The target is an aldo/keto reductase from Streptomyces.

Target sequence: MTAQLAPGTHRCQAIPEAAVRAAASGAQWVDTAPNHATGRAQILLAPAPAAHPLLNVSTRTGYFTAATGTYTVNDGVLNQDQAAAGHSLAPDYVRRQTGRNREQLGRDRLDLVLLHNPERAHPGDRPALHRAIRDAFTVLEQEVAAGHVAGYGVAAWAGLEEEAFTVGDCSSRPPKPPTGSTTWPPSSCRSAW

Starting minibinder: MSFSKKQKEFILIFRRNEDDDPDKLSAIVFLPTENGIYSLYLSGDTSDPLEFLIYALEEIKRN

This is the structural model for those sequences.
């Protein structure tokens, strides 16, 4: 599986215009999330992947609207405290949201599902956070094996995750090899070491 | 409140490195910058996605 990104497709927030512009410019990807545009983003976006079957779609799971929170409590997927948080990595929620993403986008298989800001789960409890992230990744691997998702990953904030994710032993690092802007896909693999 | 530092979303996409070692993970990381999207290919000696994610976060924070 190869993902190619055109400039601007990962940063589009005006969903119908962005989808039309991406298709018109020959871009192969659009990126969305179930909580964008107050929960309307994926329904508004769906005509674009319907009109362009080769358009790859990435979406997310983690954040949800208050309305979705209510439905997940009613269905027994989340409890009230989880729903009030507006964010969850619970396995049953991740699985259900991946299915709802497929329904809202009109696709049997999503090209990419990103855990959305996983660092926000279980504040102050690193072992619980690590367990939750592993369990969420396991669900996404199951979705890949089931043919519902082609690949998965993480969308997170670089500035927030230090306290939740990193080992506390910060030490000097060797200078990073020279890097610059690259056209994608890169012609060679580069390790940040 | 963030003062002199903009929070930037990064995207990390896992790949299985089946050509070299199917028990290893690799990933492509996309970092938005003022000059466009910077991409980084990472590989590691682990099959645990959480361990890989922690490694990737350290690499991202080095600069």
């Amino acid at each position: 599986m190869t993902a190619q990104l055109a400039p601007g497709t990962h940063r589009c927030q005006a969903i119908p215009e962005a989808a039309v512009r991406a298709a018109a410019s020959g871009a192969q990807w659009v990126d969305t999330a179930p909580n964008h545009a107050t929960g309307r983003a994926q329904i508004l976006l769906a005509p674009a992947p319907a009109a362009h079957p080769l358009l790859n779609v990435s979406t997310r799971t983690g954040y949800f609207t208050a309305a979705t929170g209510t439905y997940t409590v009613n269905d027994g997927v989340l409890n009230q405290d989880q729903a009030a948080a507006g964010h969850s990595l619970a396995p049953d929620y991740v699985r259900r949201q991946t299915g709802r993403n497929r329904e809202q986008l009109g696709r049997d298989r999503l090209d990419l599902v990103l855990l959305h800001n996983p660092e926000r789960a279980h504040p102050g409890d690193r072992p619980a956070l690590h367990r939750a992230i592993r369990d969420a990744f396991t669900v996404l691997e199951q979705e890949v094996a089931a043919g519902h998702v082609a690949g998965y990953g993480v969308a997170a904030w670089a500035g927030l995750e230090e306290e939740a994710f990193t080992v506390g032993d910060c030490s000097s690092r060797p200078p990073k090899p020279p890097t610059g802007s690259t056209t994608w896909p890169p012609s060679s693999c580069r390790s940040a070491w | 409140m963030s003062f002199s530092k903009k929070q930037k979303e990064f995207i990390l996409i896992f790949r299985r490195n089946e050509d070299d070692d199917p028990d290893k993970l690799s990933a492509i990381v996309f970092l938005p910058t003022e000059n466009g999207i910077y991409s980084l290919y990472l590989s590691g000696d682990t099959s645990d996605p959480l361990e890989f994610l922690i490694y990737a976060l350290e690499e991202i924070k080095r600069n």

All structures and binding outcomes here are computed predictions, with no affinity measurements behind them.

The first candidate, Gln7Phe+Tyr38Phe+Glu59Leu, is predicted to be neutral. The binder's loop residue Gln7 only grazes the target's Trp157, and Phe7 makes no lasting contact. Strand position 38 and helix position 59 engage the target neither before nor after, so the added hydrophobicity finds no partner. The starting design remains the parent.

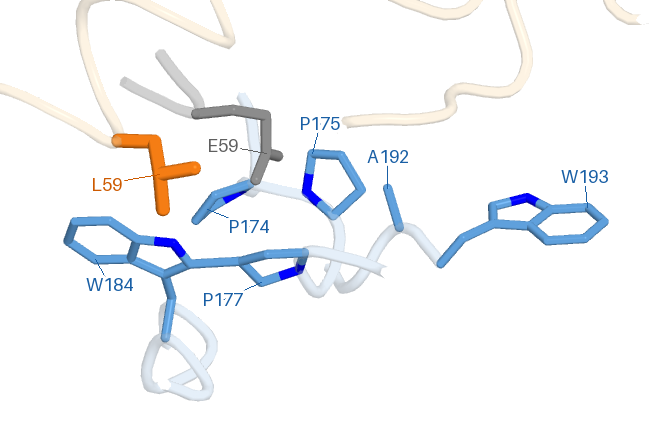
Glu59Leu near the target's Trp184 and Trp193, with the old side chain gray, the new one orange and target residues blue. In every panel, a dashed line is a polar contact in that particular model; the text goes by what most predictions agree on, which may be fewer bonds.

With Glu59Gln, predicted affinity is essentially unchanged. Neither the acid nor the amide holds a target contact from this helix position, which probably explains why the charge matters so little.

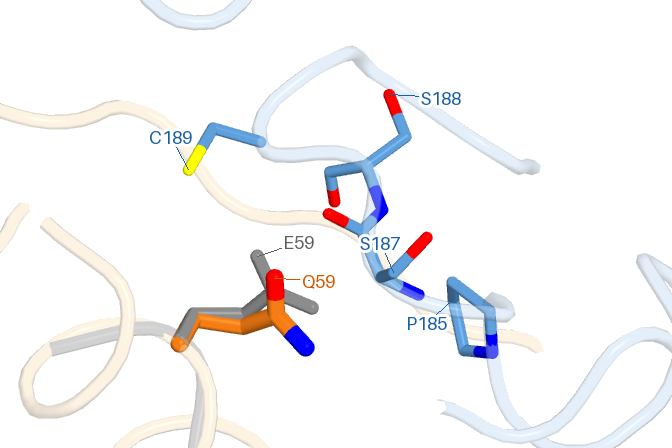
Glu59Gln near the target's Pro185 and Cys189, with the old binder overlaid on the new pose.

Asn63Phe is predicted to be beneficial. Neither side chain at the binder's C-terminus steadily touches the target, and as the pose shifts, the binder's Lys61 stops packing against the target's Glu161. The contacts do not explain the gain. This candidate becomes the parent.

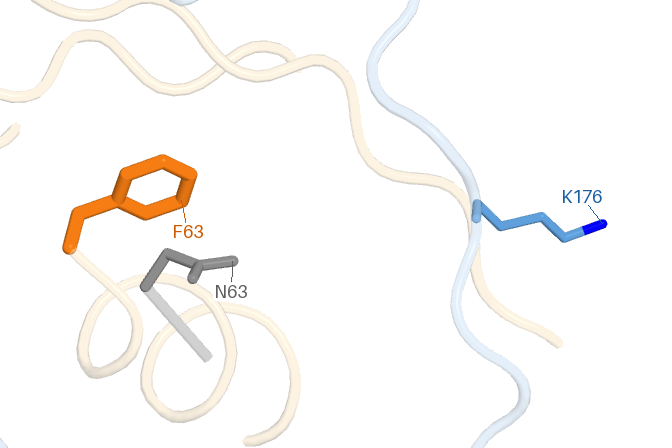
Asn63Phe with the target's Lys176.

Phe10Tyr weakens the modelled interaction. In the binder's first strand, both residues form a backbone hydrogen bond with the target's Ala156 and pack against Ala156, Trp157 and Ala158. The added hydroxyl may be costly to bury there, though the unchanged contacts cannot confirm this. Phe10 stays.

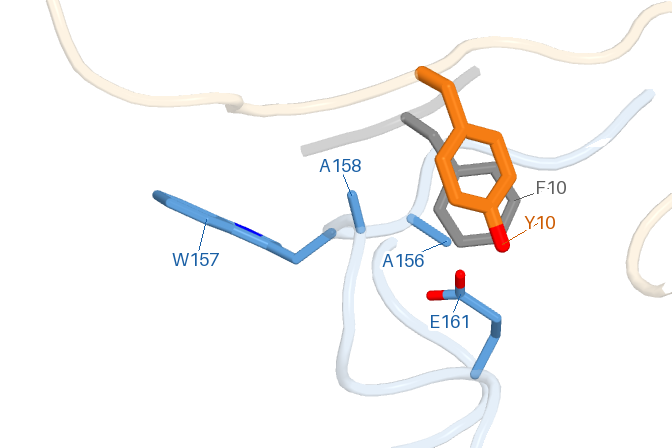
Phe10Tyr beside the target's Ala156, Trp157 and Ala158.

Lys8Tyr+Phe10Ser+Leu50Glu is far less likely to bind, by the model, and cannot be placed reliably on the target. In the parent, Lys8 and Phe10 pair with a target strand, while helix residue Leu50 rests on the target's His130, Ile133 and Arg134. Losing an aromatic ring and putting a charge into a packed site could both hurt, but their effects cannot be separated.

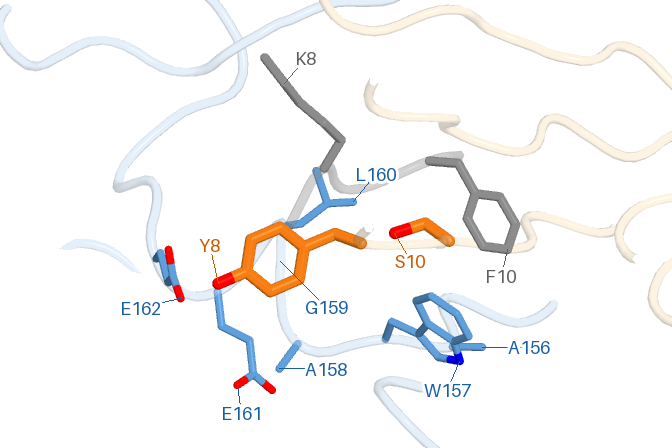
Phe10Ser and Lys8Tyr along the target's Ala156 to Glu162.

Under Ile54Gln, the modelled interface deteriorates. Isoleucine in the binder's helix packs against the target's Val167, whereas glutamine hydrogen-bonds to the backbone of the target's Phe165. The polar bond apparently does not repay the lost hydrophobic contact, and the parent is kept.

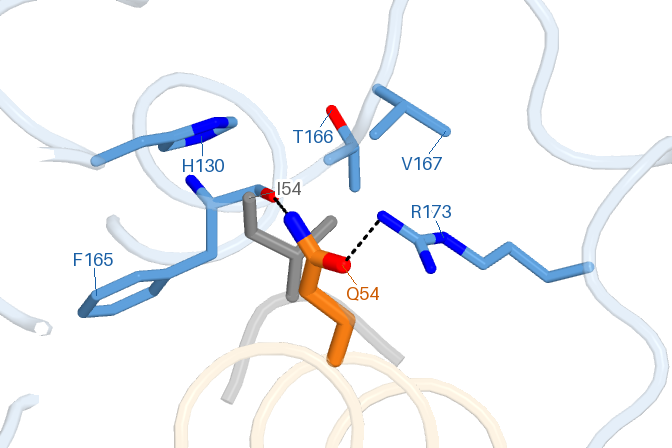
Ile54Gln near the target's Phe165 and Val167.

Gly44Ile+Leu53Tyr+Ile54Leu increases predicted affinity, and the binder adopts a different pose. In its helix, Leu53 packs against the target's Phe137 and Phe165, while Tyr53 covers Ile133, Phe137 and Val154. Position 54 trades the target's Val167 for His130, and strand position 44 stays out of contact. The larger ring plausibly fills the hydrophobic patch better, but no mutation is tested alone. All three pass into the new parent.

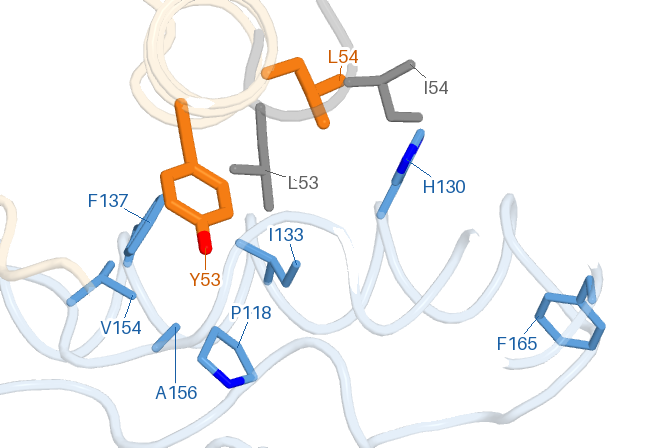
Leu53Tyr and Ile54Leu among the target's His130, Ile133, Phe137 and Val154.

Ser43Thr leaves the modelled interaction about as strong as before. Neither residue in the binder's third strand holds on to the target, so the extra methyl group has little to offer, and the parent stands.

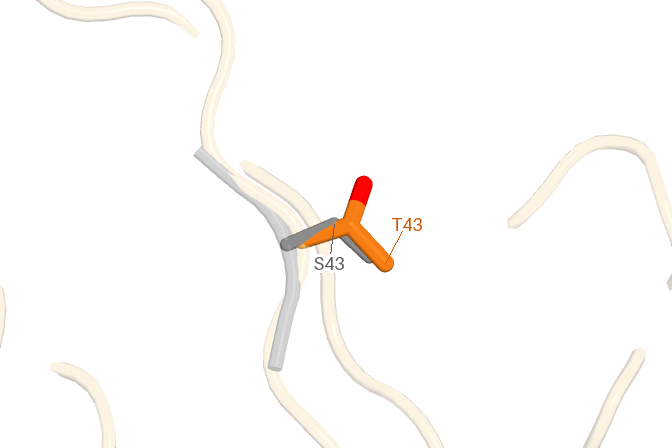
Ser43Thr, with the old binder overlaid on the new pose and no target residue close enough to draw.

Glu9Ser is predicted to be neutral. Like glutamate, serine in the binder's first strand lies against the target's Trp157, suggesting that this contact needs neither length nor charge. The salt bridge from the binder's Lys61 to the target's Glu161 disappears without evident cost. Glu9 is retained.

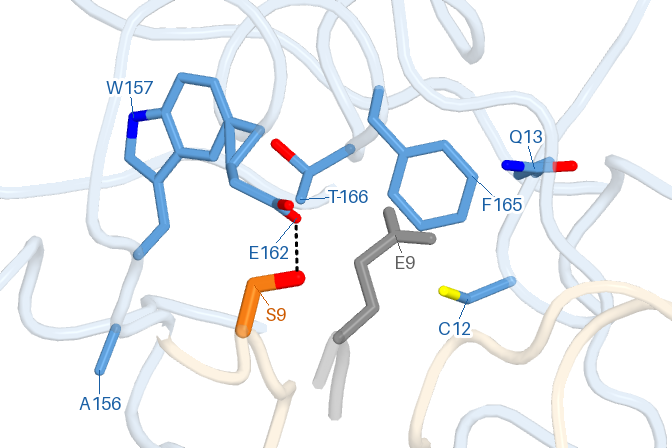
Glu9Ser near the target's Ala156 and Trp157.

Predicted affinity decreases sharply with Phe14Lys. Phenylalanine in the binder's first strand packs against the target's Phe137 and Tyr152. Lysine keeps the packing and backbone hydrogen bond with Tyr152 and gains a salt bridge to the target's Glu141, but loses Phe137. The binder's Lys61 also parts from the target's Glu161. An exposed ion pair is probably a poor substitute for aromatic packing, and Phe14 stays.

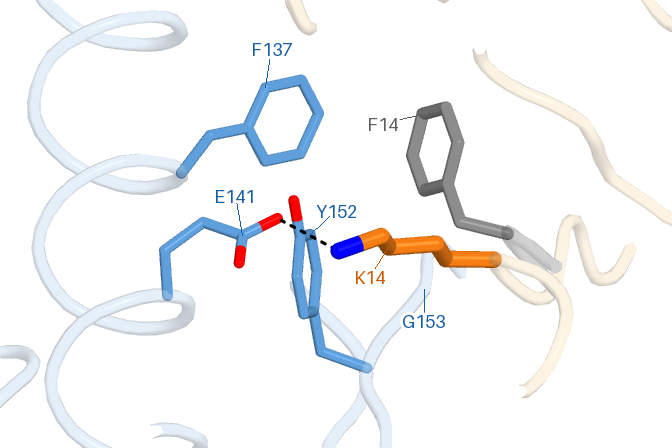
Phe14Lys with the target's Phe137, Glu141 and Tyr152.

Leu57Ile makes little difference to predicted binding. The helix leucine packs against the target's Ala158, which isoleucine only brushes, and the binder's Lys61 again loses its bridge to the target's Glu161. These contacts seem to tolerate some loosening. The parent is unchanged.

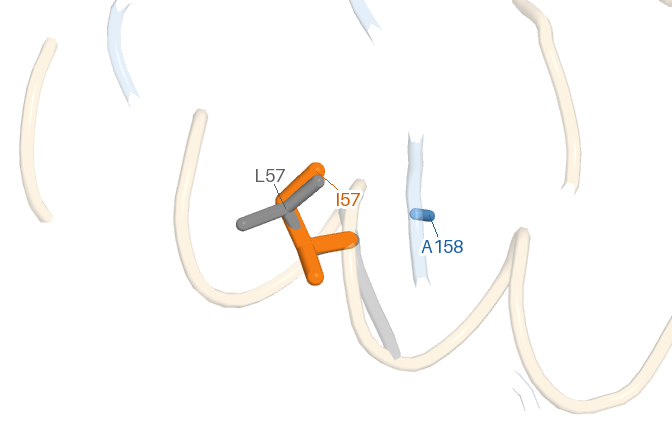
Leu57Ile beside the target's Ala158, with the old binder overlaid on the new pose.

For Glu9Asn, the model predicts a neutral outcome. Packing on the target's Trp157 gives way to slight contact with Ala156 and Trp157. As with serine, the result suggests that this side chain contributes little, and the mutation is not adopted.

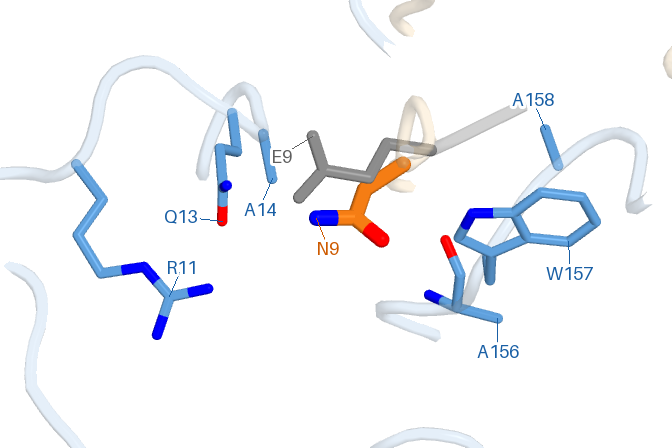
Glu9Asn near the target's Ala156 and Trp157, with the old binder overlaid on the new pose.

Glu9Ser+Leu12Val+Leu40Met is predicted to be deleterious, and the pose changes. Ser9 only skims the target's Ala156 and Trp157, Val12 keeps leucine's backbone hydrogen bond with the target's Val154, and position 40 in the third strand remains out of contact. Since Glu9Ser alone is neutral, suspicion falls on the other mutations or on the combination.

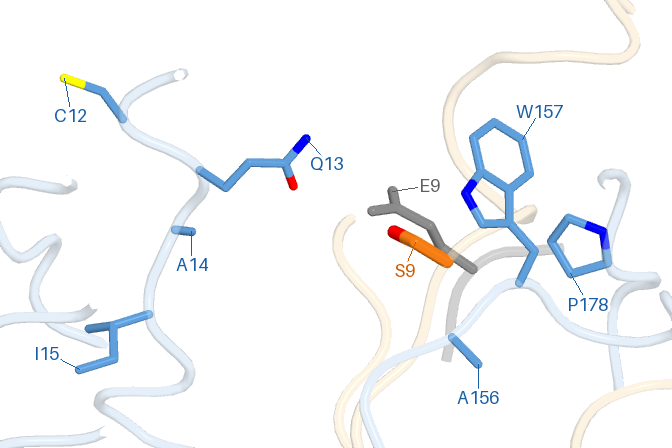
Glu9Ser near the target's Gln13, Ala156 and Trp157.

With Phe3Leu+Asn35Met+Ile37Thr, the modelled interface neither improves nor deteriorates. Loop residue Leu3 gains a faint contact with the target's Trp157, strand position 37 loses one with the target's Trp193, and loop position 35 has none either way. All appear peripheral, and none is carried forward.

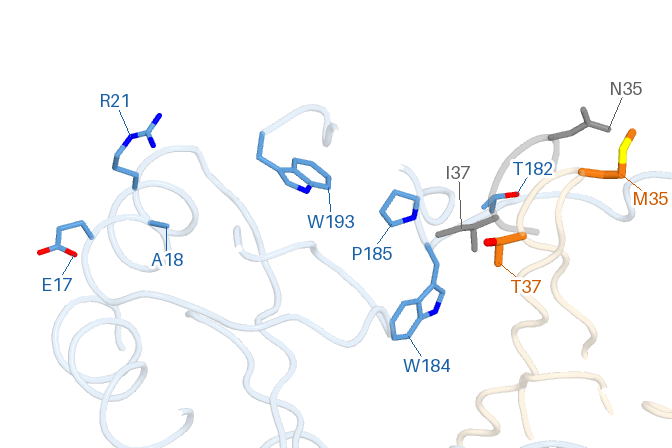
Ile37Thr and Asn35Met near the target's Trp184 and Trp193.

Leu12Val alone is less likely to bind than the parent, by the model. Its backbone hydrogen bond to the target's Val154 survives, but the pose shifts. The binder's Gln7, Phe10 and Ile60 lose packing on the target's Leu160, Val154 and Ala158, respectively, while its Glu9 gains a salt bridge to the target's Arg60 and packs on Ala155 and Ala156. Leucine may help seat the strand, which would also fit the loss seen when Val12 comes with Ser9 and Met40.

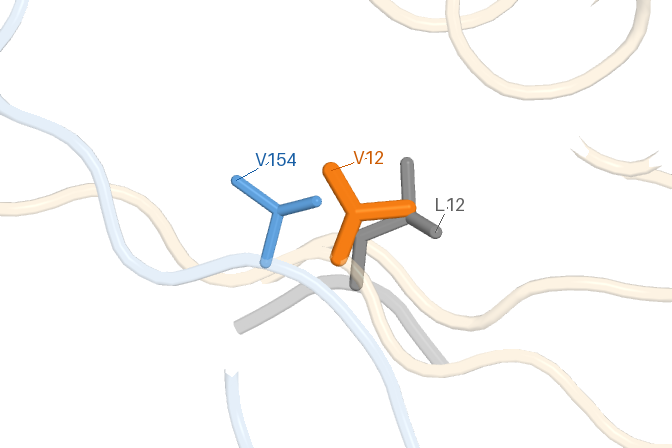
Leu12Val beside the target's Val154.

Ile13Val has no appreciable effect on predicted affinity. Both branched side chains pack from the first strand against the target's Leu112, so the extra carbon seems dispensable. The parent keeps Ile13.

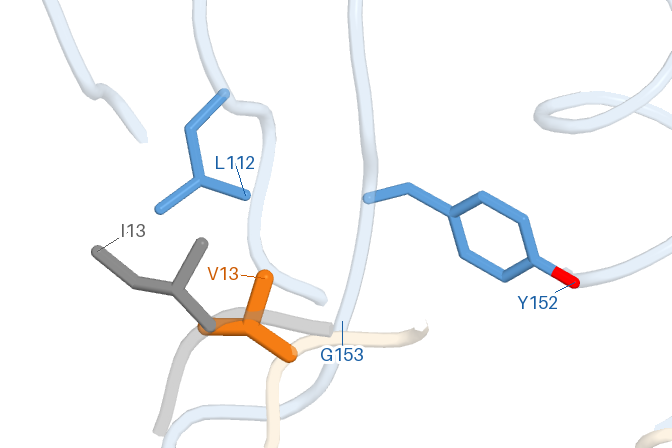
Ile13Val with the target's Leu112, Tyr152 and Gly153.

The modelled interaction gets weaker with Gln7Ile+Phe10Met+Ile37Pro. In this parent, Gln7 packs on the target's Trp157 and Leu160 and hydrogen-bonds to Glu163, whereas Ile7 merely grazes Ala158. Met10 keeps the backbone bond to the target's Ala156 but none of the ring's packing. Pro37 loses a slight contact with the target's Trp193 and may disturb its own strand. The binder's Glu9 and Lys61 also lose contacts, and no single mutation can be blamed.

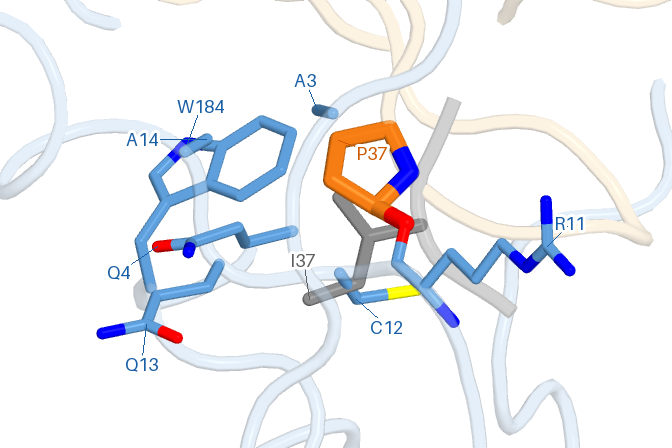
Ile37Pro near the target's Ala3, Gln4 and Trp184.

The best design overall carries Gly44Ile+Leu53Tyr+Ile54Leu+Asn63Phe. It has a confidently modelled interface and is predicted to be far more likely to bind than the starting design.

Final minibinder: MSFSKKQKEFILIFRRNEDDDPDKLSAIVFLPTENGIYSLYLSIDTSDPLEFYLYALEEIKRF

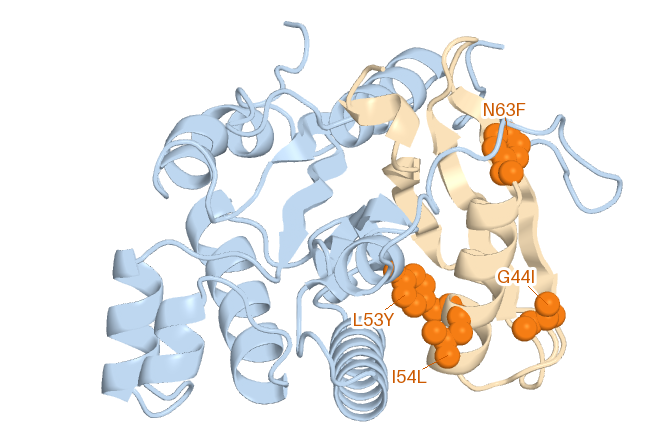
The final complex, with the target pale blue, the binder pale orange and side chains that differ from the start as orange spheres.

The predictions favor a binder that extends the target's sheet, with positions 8, 10, 12 and 14 forming backbone hydrogen bonds to the target's Ala158, Ala156, Val154 and Tyr152. Along this binder strand, they prefer phenylalanine at 10 and 14 and leucine at 12. Hydrophobic residues at 11 and 13 meet the target's Leu114 and Leu112, with either isoleucine or valine serving at 13.

The binder's helix supplies the other main surface. Pro49, Leu50, Tyr53 and Leu54 together cover the target's His130, Ile133, Phe137 and Val154, so bulky, largely nonpolar side chains appear to suit it. At the edges, the binder's Asp48 pairs with the target's Arg134, and its Gln7 bonds to the target's Glu163. The bridge from the binder's Lys61 to the target's Glu161 appears expendable, positions 9, 43 and 59 tolerate the substitutions tried, and Phe63 is favored for no evident reason.

The model argues against tyrosine at binder position 10, valine at 12, and trading hydrophobic packing for a polar bond or charge, as with glutamine at 54 or lysine at 14.